Side chain substitutions in a nanobody against a DUF427 domain-containing protein

The surface this nanobody covers is a patch of strands and loops on a DUF427 domain-containing protein from sordariomyceta. It is largely hydrophobic, rich in leucine and proline, with a few polar side chains and some backbone open to hydrogen bonding. Every structure and binding outcome here is a model's prediction rather than a measurement.

Target sequence: MSIRKLNVQTFPRPPLVERAPRHIQIKWHGQLIADVPPGEAYWVLETHHPPTYYIPPSLVRLPLATTPRSTFCEWKGTATYYSIMSPISAAETISNRIWAYNEPAKGYEAIKGYLAFYASPWECYVDGERAQPQPGDFYGGWVTSDVEGVVKGQWGTWDPVL

Starting nanobody: QWQLVESGGGLVQAGGSLRLSCTASGFTIRNKVLGWYRQTAGNEREWVALINQNSYTVYADSVKGRFTISRDNAKNTVYLQMNSLKPEDTAVYYCTAYELVGVIVTKEYWGQGTPVTVSS

Folding the sequences together gives this model.
């Protein structure tokens, strides 16, 4: 399967869910915490967003704890957020930088319980390329060199006219 | 009733080594994530190392390359080998176990701690 260019202007609404043909790696403290072979993650492709990757929970090497944060996506439903390590310990905690749709809306069942990571503070790689966070650090898309087009968050909170 | 009991703490000179052990009773460690944390007076507890059920390990930057976490499921025991010890490693060391459903923590088990003092 050829790797395609990812022009965010061509991505649909409602968002498309499909298997990602990418090798996904996530590191924390320089240490691998997820290693996802091509085809085992999903990506969600939505206009003006870089891909958001959803990985099988069985491939995440760190324990997670649920946090009180939730958000609503009109397409996917309610996201539940997690921290690494238990929030009841005084240990180092990275809160609300991992989420999942545990009760996804109709059409998004494939990503039920799959984990999505913000690109920061993690060290995230797509086919060996270090991914950058979507601008503005609000949305959770991963920016790589094959991502093209105008991405939400580039001008603070200003959204482009569609 | 469950218990986690740490041992192997004590006084050691800088540059020296200690091996901490932590034995579980009342539950099995086999399917749990295990860890070591440490706490100095007046500070929050800090993560040191974790080892998951498949023996993948993760370390805090401050100990990486000097400390090694390991597990022996048959002995129901987790270890922390601490080499090249520094005075800043002085702390009370706590053993932990995390019970999981999938990747999500549902229960934490904590030991009472073993003090380690590293003299200069």
């Amino acid at each position: 399967m050829s790797i395609r260019k990812l022009n965010v202007q061509t991505f649909p609404r409602p968002p498309l869910v499909e298997r990602a043909p990418r090798h996904i790696q996530i590191k924390w403290h320089g240490q691998l915490i997820a290693d996802v072979p091509p085809g085992e993650a999903y990506w969600v492709l939505e206009t003006h967003h870089p891909p958001t990757y959803y990985i099988p929970p069985s491939l995440v090497r760190l324990p997670l704890a649920t946090t009180p944060r939730s958000t609503f996506c009109e397409w996917k439903g309610t996201a539940t957020y997690y921290s690494i390590m238990s929030p009841i310990s005084a240990a180092e905690t990275i809160s609300n930088r991992i989420w999942a749709y545990n009760e996804p809306a109709k059409g998004y069942e494939a990503i039920k319980g799959y984990l999505a990571f913000y690109a920061s503070p993690w060290e995230c790689y797509v086919d060996g390329e270090r991914a950058q966070p979507q601008p503005g650090d609000f949305y959770g898309g991963w920016v790589t060199s094959d991502v093209e087009g105008v991405v939400k968050g580039q001008w603070g909170t200003w959204d482009p006219v569609l | 009733q469950w218990q986690l009991v740490e041992s192997g703490g004590g006084l050691v000179q800088a540059g020296g080594s200690l091996r901490l052990s932590c034995t579980a009773s009342g539950f099995t460690i086999r399917n749990k994530v295990l860890g070591w944390y440490r706490q100095t007076a007046g500070n929050e507890r800090e993560w040191v190392a974790l080892i998951n059920q498949n023996s993948y390990t993760v370390y805090a930057d401050s100990v990486k390359g000097r400390f090694t976490i390991s597990r022996d499921n048959a002995k129901n025991t987790v270890y922390l080998q601490m080499n090249s010890l520094k005075p800043e490693d002085t702390a009370v060391y706590y053993c932990t176990a995390y019970e999981l459903v999938g990747v999500i923590v549902t229960k934490e088990y904590w030991g009472q701690g073993t003090p380690v003092t590293v003299s200069s």

Numbering runs sequentially along each chain, with no antibody scheme. At the start, CDR3 residues Val103 and Val105 form backbone hydrogen bonds with target Leu64, while CDR2 lies over target Gln31 and Arg61 to Pro63. Each mutant is compared with the parent sequence, meaning the best design up to that point.

Basically, Val103Met pushes predicted binding sharply downward. In the parent, this valine rests against target Val60 and Leu64, right where the two backbones pair. The mutant cannot be placed reliably on the target, so there are no new contacts to inspect, but a long side chain may be hard to fit where the chains run so close. Valine stays.

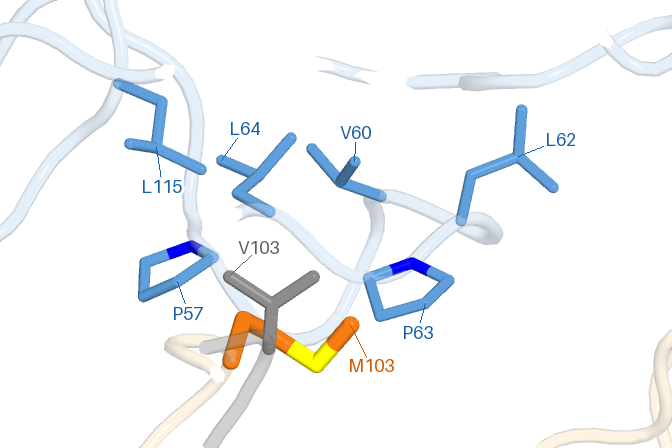
Val103Met near target Val60 and Leu64, with the old side chain gray, the new one orange and target residues blue. Here and below, any dashes link polar atoms that lie close in one sampled model; only those that persist from model to model count as bonds in the text.

Consider Thr57Leu+Val103Ile, which is predicted to worsen binding greatly. Binder Thr57 only grazes target Gln31, and isoleucine adds just one carbon to the valine beside target Leu64, yet no dependable complex emerges. Either substitution could be responsible, and both are dropped.

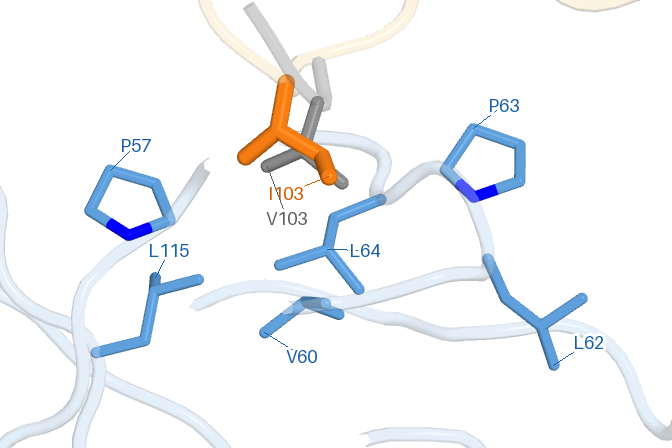
Val103Ile beside target Pro57, Val60 and Leu64.

It would seem that Val58Leu leaves predicted affinity for the target higher. This CDR2 valine touches target Trp28, Gln31 and Leu62. Leucine keeps the last two and trades Trp28 for target Ile33, while framework Tyr37 picks up target Ser89. The longer hydrophobic side chain probably reaches across the strand more comfortably. Leu58 enters the parent sequence.

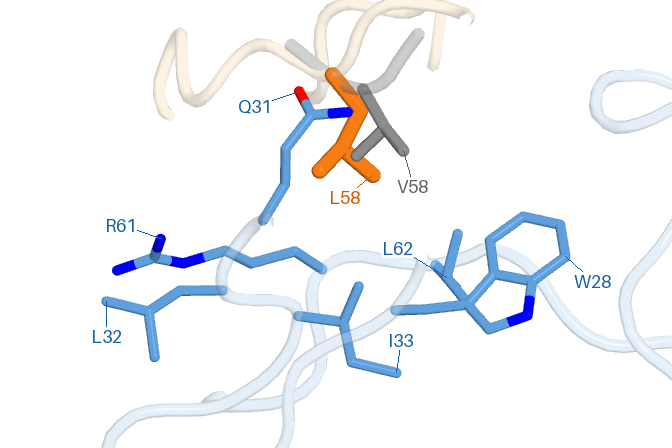
Val58Leu among target Trp28, Gln31, Ile33 and Leu62.

For the Tyr56Asp mutant, the modelled interface binds worse. Both the CDR2 tyrosine and its replacement lie against target Arg61, though binder Tyr37 loses target Ser89. An acid next to arginine looks attractive on paper, but no salt bridge appears. A broad ring may simply cover the arginine better, and Tyr56 is retained.

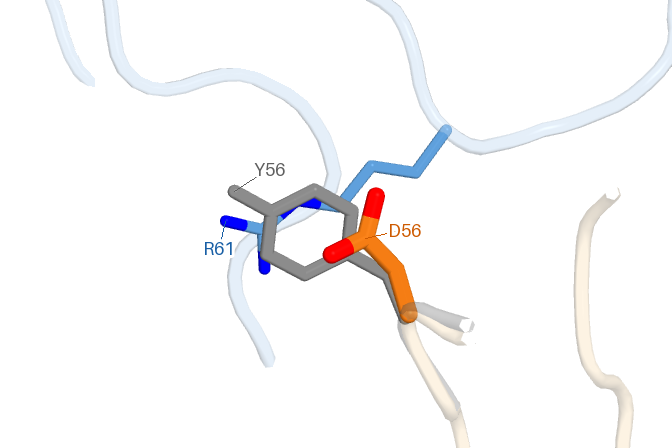
Tyr56Asp next to target Arg61.

Val105Ile basically sends computed binding a long way down. Isoleucine preserves the valine's contacts with target Pro63 and Leu64, including the backbone hydrogen bond. Elsewhere, binder Leu50 loses target Pro63, Leu58 swaps target Ile33 for Arg61, and Tyr37 moves from target Ser89 to Met85. The extra carbon may disturb how the rest of the nanobody sits, and the parent is unchanged.

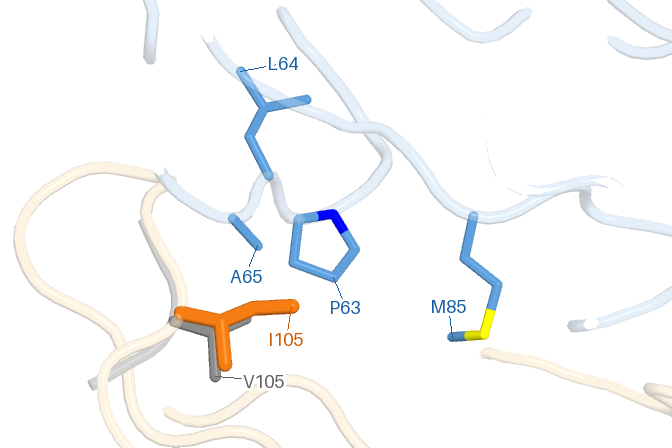
Val105Ile with target Pro63, Leu64 and Met85.

Take Tyr56Glu+Val103Trp, which is expected to weaken binding severely. It replaces the ring on target Arg61 with an acid and puts the largest side chain where valine now touches target Pro57 and Leu64. The model finds no trustworthy placement. Crowding at binder position 103 is plausible, but the two effects cannot be separated, and neither substitution is kept.

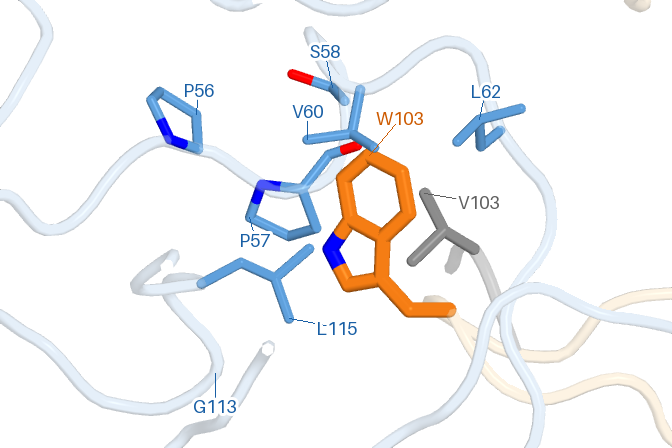
Val103Trp laid onto the parent's pose, near target Pro57, Val60 and Leu115.

Ile104Met appears to leave predicted affinity far lower. The isoleucine sits between the two CDR3 valines and leans on target Leu64 and Tyr82. With methionine, the binding geometry becomes too uncertain to read. Both residues are hydrophobic, so shape may be the issue: beta-branched side chains favor an extended backbone, whereas methionine is more flexible. Ile104 remains.

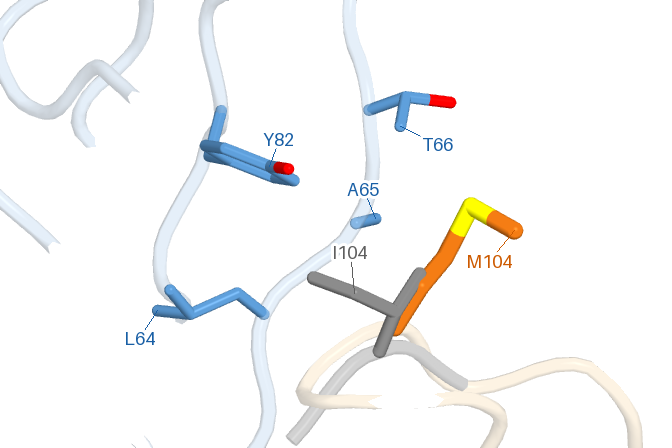
Ile104Met beside target Leu64, Thr66 and Tyr82.

For the Val103Phe mutant, the interface is predicted to bind much worse. Phenylalanine keeps target Pro57 and the backbone hydrogen bond to target Leu64, but no longer packs against that leucine. The nanobody shifts, with Leu50 sliding from target Pro63 to Leu62 and Leu58 losing target Ile33. This suggests that the ring fits only by displacing the binder, and it is not adopted.

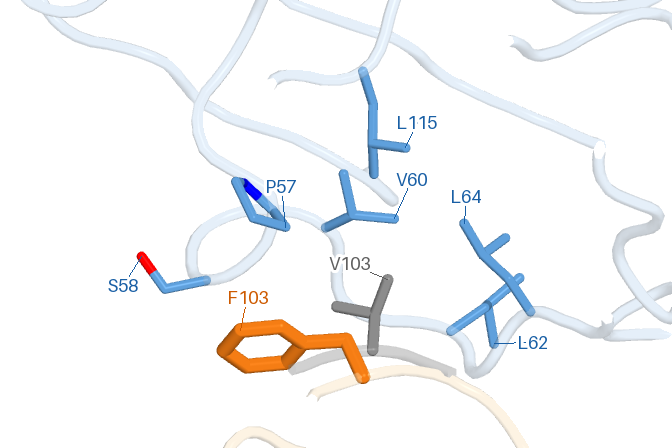
Val103Phe near target Pro57, Val60 and Leu64.

Basically, Asn52Val moves predicted binding downward. The CDR2 asparagine only brushes target Arg61, and valine makes fuller contact. Binder Tyr56 gains a hydrogen bond to the backbone of target Leu32, and Leu100 reaches target Pro63. However, binder Val33, Tyr37 and Leu58 lose target Pro63, Ser89 and Leu62, respectively. The losses apparently outweigh the gains, so Asn52 stays.

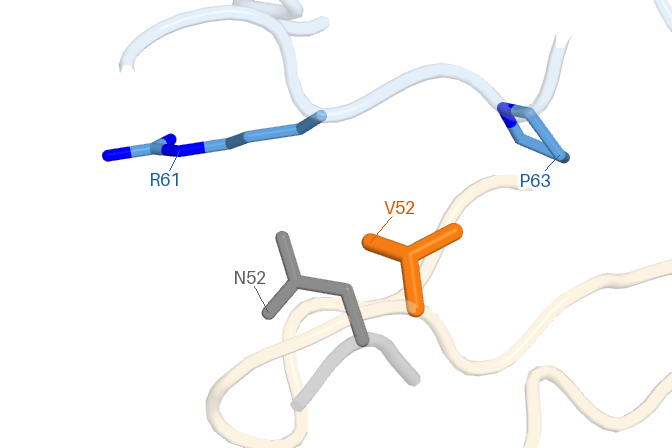
Asn52Val with target Arg61 and Pro63.

Consider Val33Met, which improves binding in the prediction. This CDR1 valine reaches only target Pro63, while methionine lies along Arg61, Leu62 and Pro63. Binder Leu50 also gains target Leu62 and Tyr98 gains target Pro63, although Tyr37 lets go of target Ser89. A long, flexible side chain probably fills space over this loop that valine leaves open. Met33 joins Leu58 in the parent sequence.

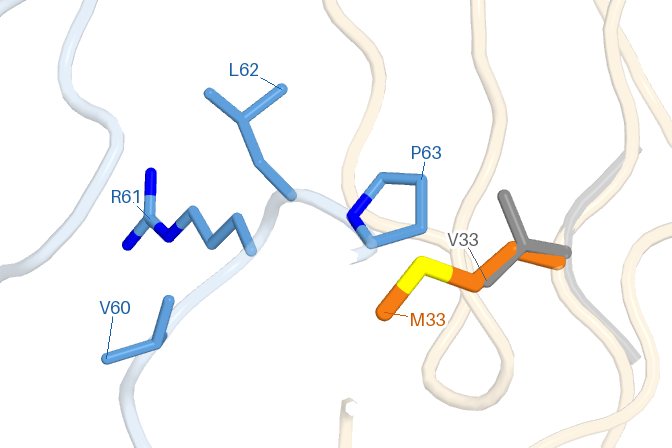
Val33Met along target Arg61, Leu62 and Pro63.

It would seem that Asn52Phe+Tyr56Leu leaves computed affinity much lower. Both parent residues sit by target Arg61, the asparagine only just in contact, and the mutant has no reliable bound arrangement. Removing two side chains capable of hydrogen bonding from around a charged residue could be costly, though neither substitution can be blamed alone. The pair is discarded.

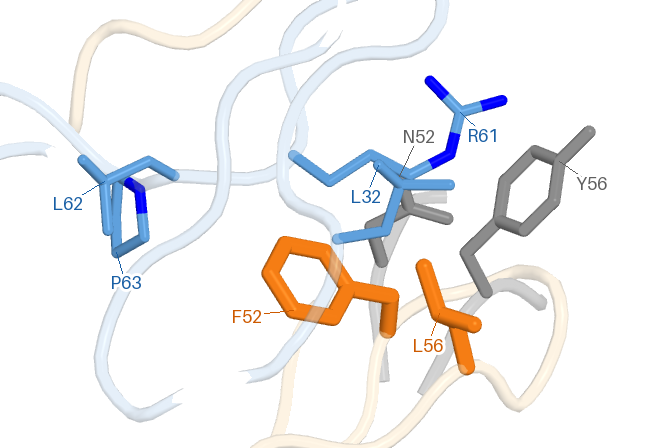
Asn52Phe+Tyr56Leu around target Leu32 and Arg61 to Pro63.

For Asn52Val on the Met33 parent, the modelled interface binds far worse. This time valine, like asparagine, hardly meets target Arg61. Binder Tyr56 gains a hydrogen bond to that arginine, but Met33 and Leu50 both lose target Leu62, and Leu58 loses target Ile33. In both backgrounds, then, valine comes with lost packing at other binder positions, which may explain its cost. The parent keeps asparagine.

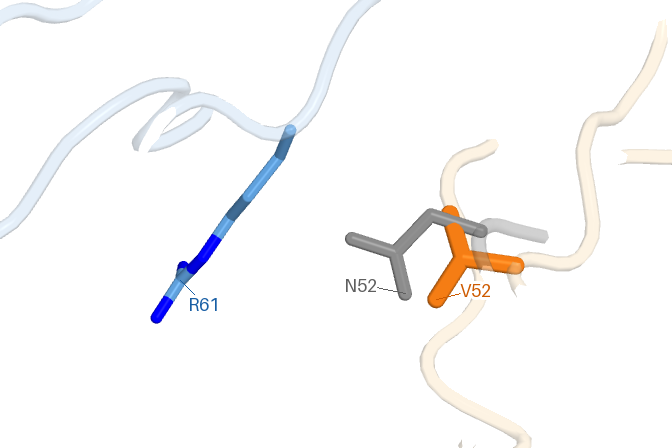
Asn52Val next to target Arg61.

Basically, Leu58Phe+Glu108Gln pushes predicted binding upward. Phenylalanine holds the leucine's contacts with target Gln31, Ile33 and Leu62 and adds Leu32 and Arg61. In CDR3, Glu108 rests on target Met85, which glutamine only skims. Binder Asn52 now hydrogen bonds to the backbone of target Arg61 and Tyr56 bonds to the same residue, while binder Lys64 stops packing against target Gln31. A ring spanning strand and loop is a tempting explanation, but neither substitution is tested alone. Both go into the parent sequence.

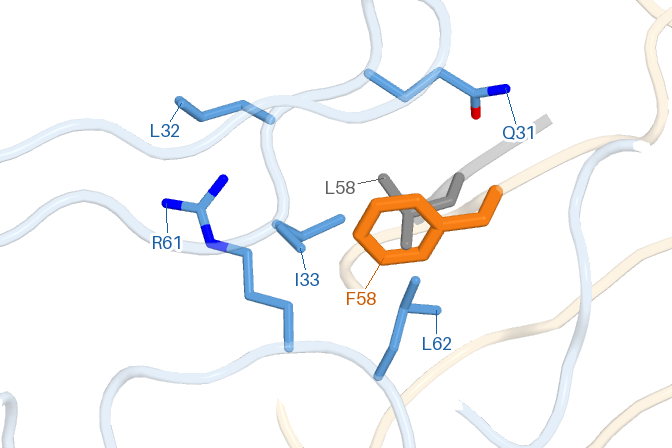
Leu58Phe among target Gln31, Leu32, Ile33, Arg61 and Leu62.

Now take Val103Leu, which is predicted to worsen binding by a wide margin. Leucine touches target Pro57, Val60 and Leu64 just as valine does in this parent, and the backbone hydrogen bond survives. Farther away, binder Tyr98 loses its packing with target Pro63 and Met85, while Lys64 regains target Gln31. The added bulk may be felt across CDR3, and valine is retained.

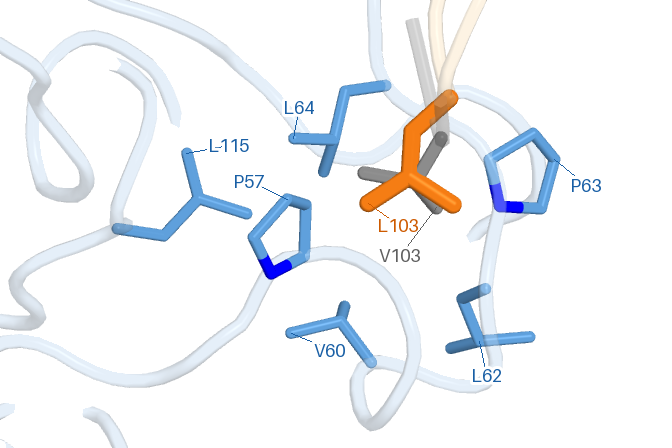
Val103Leu beside target Pro57, Val60 and Leu64.

Tyr98Arg would seem to leave modelled affinity far lower. This CDR3 tyrosine lies against target Pro63 and Met85 and hydrogen bonds to Ser86, whereas arginine keeps only Pro63. Binder Phe58 leaves target Leu32 and Ile33 and meets Pro87, and Leu50 loses target Leu62. A flexible, charged side chain is probably a poor stand-in for a ring that offers both a nonpolar face and a hydroxyl. Tyr98 stays.

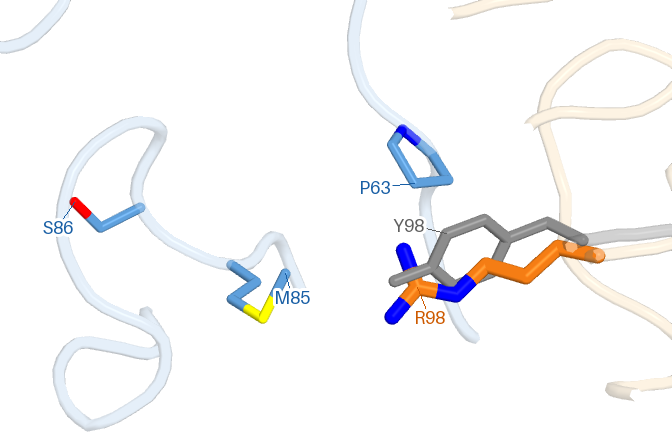
Tyr98Arg with target Pro63, Met85 and Ser86.

For Val103Met on the current parent, the interface is computed to bind much worse. Here the complex can be read: methionine keeps target Pro57, Val60 and the backbone hydrogen bond, but gives up packing against target Leu64. Phenylalanine loses that contact too, yet leucine keeps it and also fares badly, so excess size is the more consistent inference. The substitution is rejected.

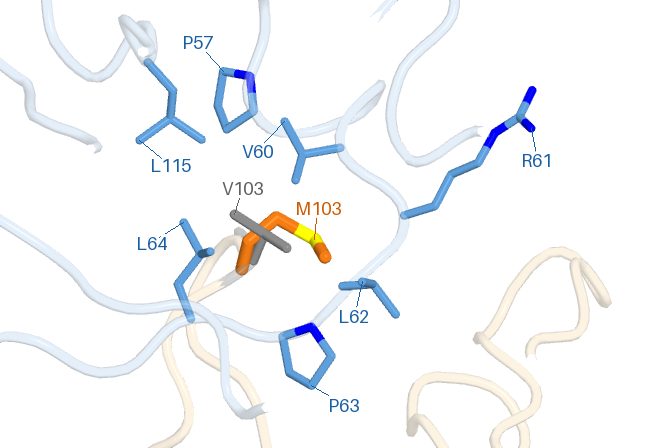
Val103Met near target Pro57, Val60, Leu64 and Leu115.

The best design overall is the starting nanobody with Val33Met+Val58Phe+Glu108Gln. It is predicted to bind far better than the start, and its interface is modelled with confidence.

Final nanobody: QWQLVESGGGLVQAGGSLRLSCTASGFTIRNKMLGWYRQTAGNEREWVALINQNSYTFYADSVKGRFTISRDNAKNTVYLQMNSLKPEDTAVYYCTAYELVGVIVTKQYWGQGTPVTVSS

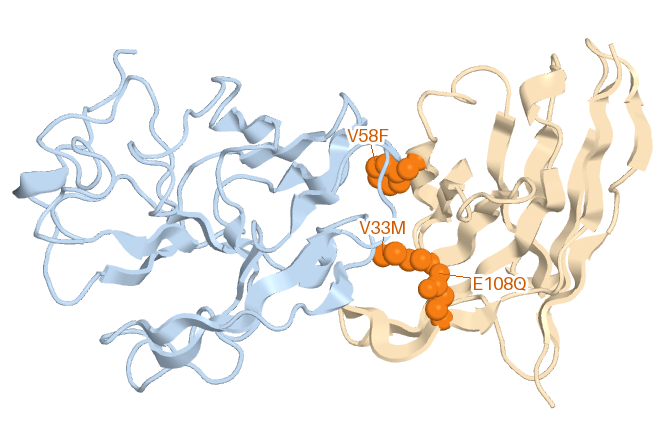
The final complex, with the target pale blue, the binder pale orange and the side chains that differ from the start as orange spheres.

What the predictions favor against this target is, first, a CDR3 that pairs its backbone with target Leu64 using compact, beta-branched side chains: Val103, Ile104 and Val105. Avoid enlarging either valine or making the isoleucine more flexible. Every mutant with a bigger residue at binder position 103 is predicted to bind far worse, even when the backbone hydrogen bond persists, though smaller residues are untested.

Extra hydrophobic bulk is favored in CDR1 and CDR2 instead. Methionine suits binder position 33, over target Leu62 and Pro63. Binder position 58 takes a large nonpolar side chain between the target's Gln31 to Ile33 strand and Leu62, with leucine preferred to valine, and phenylalanine better still when accompanied by Gln108.

Finally, the predictions favor side chains that can hydrogen bond where the patch turns polar. Keep Asn52 and Tyr56 around target Arg61, avoiding valine at the first and an acid at the second, and keep Tyr98 rather than arginine against target Pro63, Met85 and Ser86.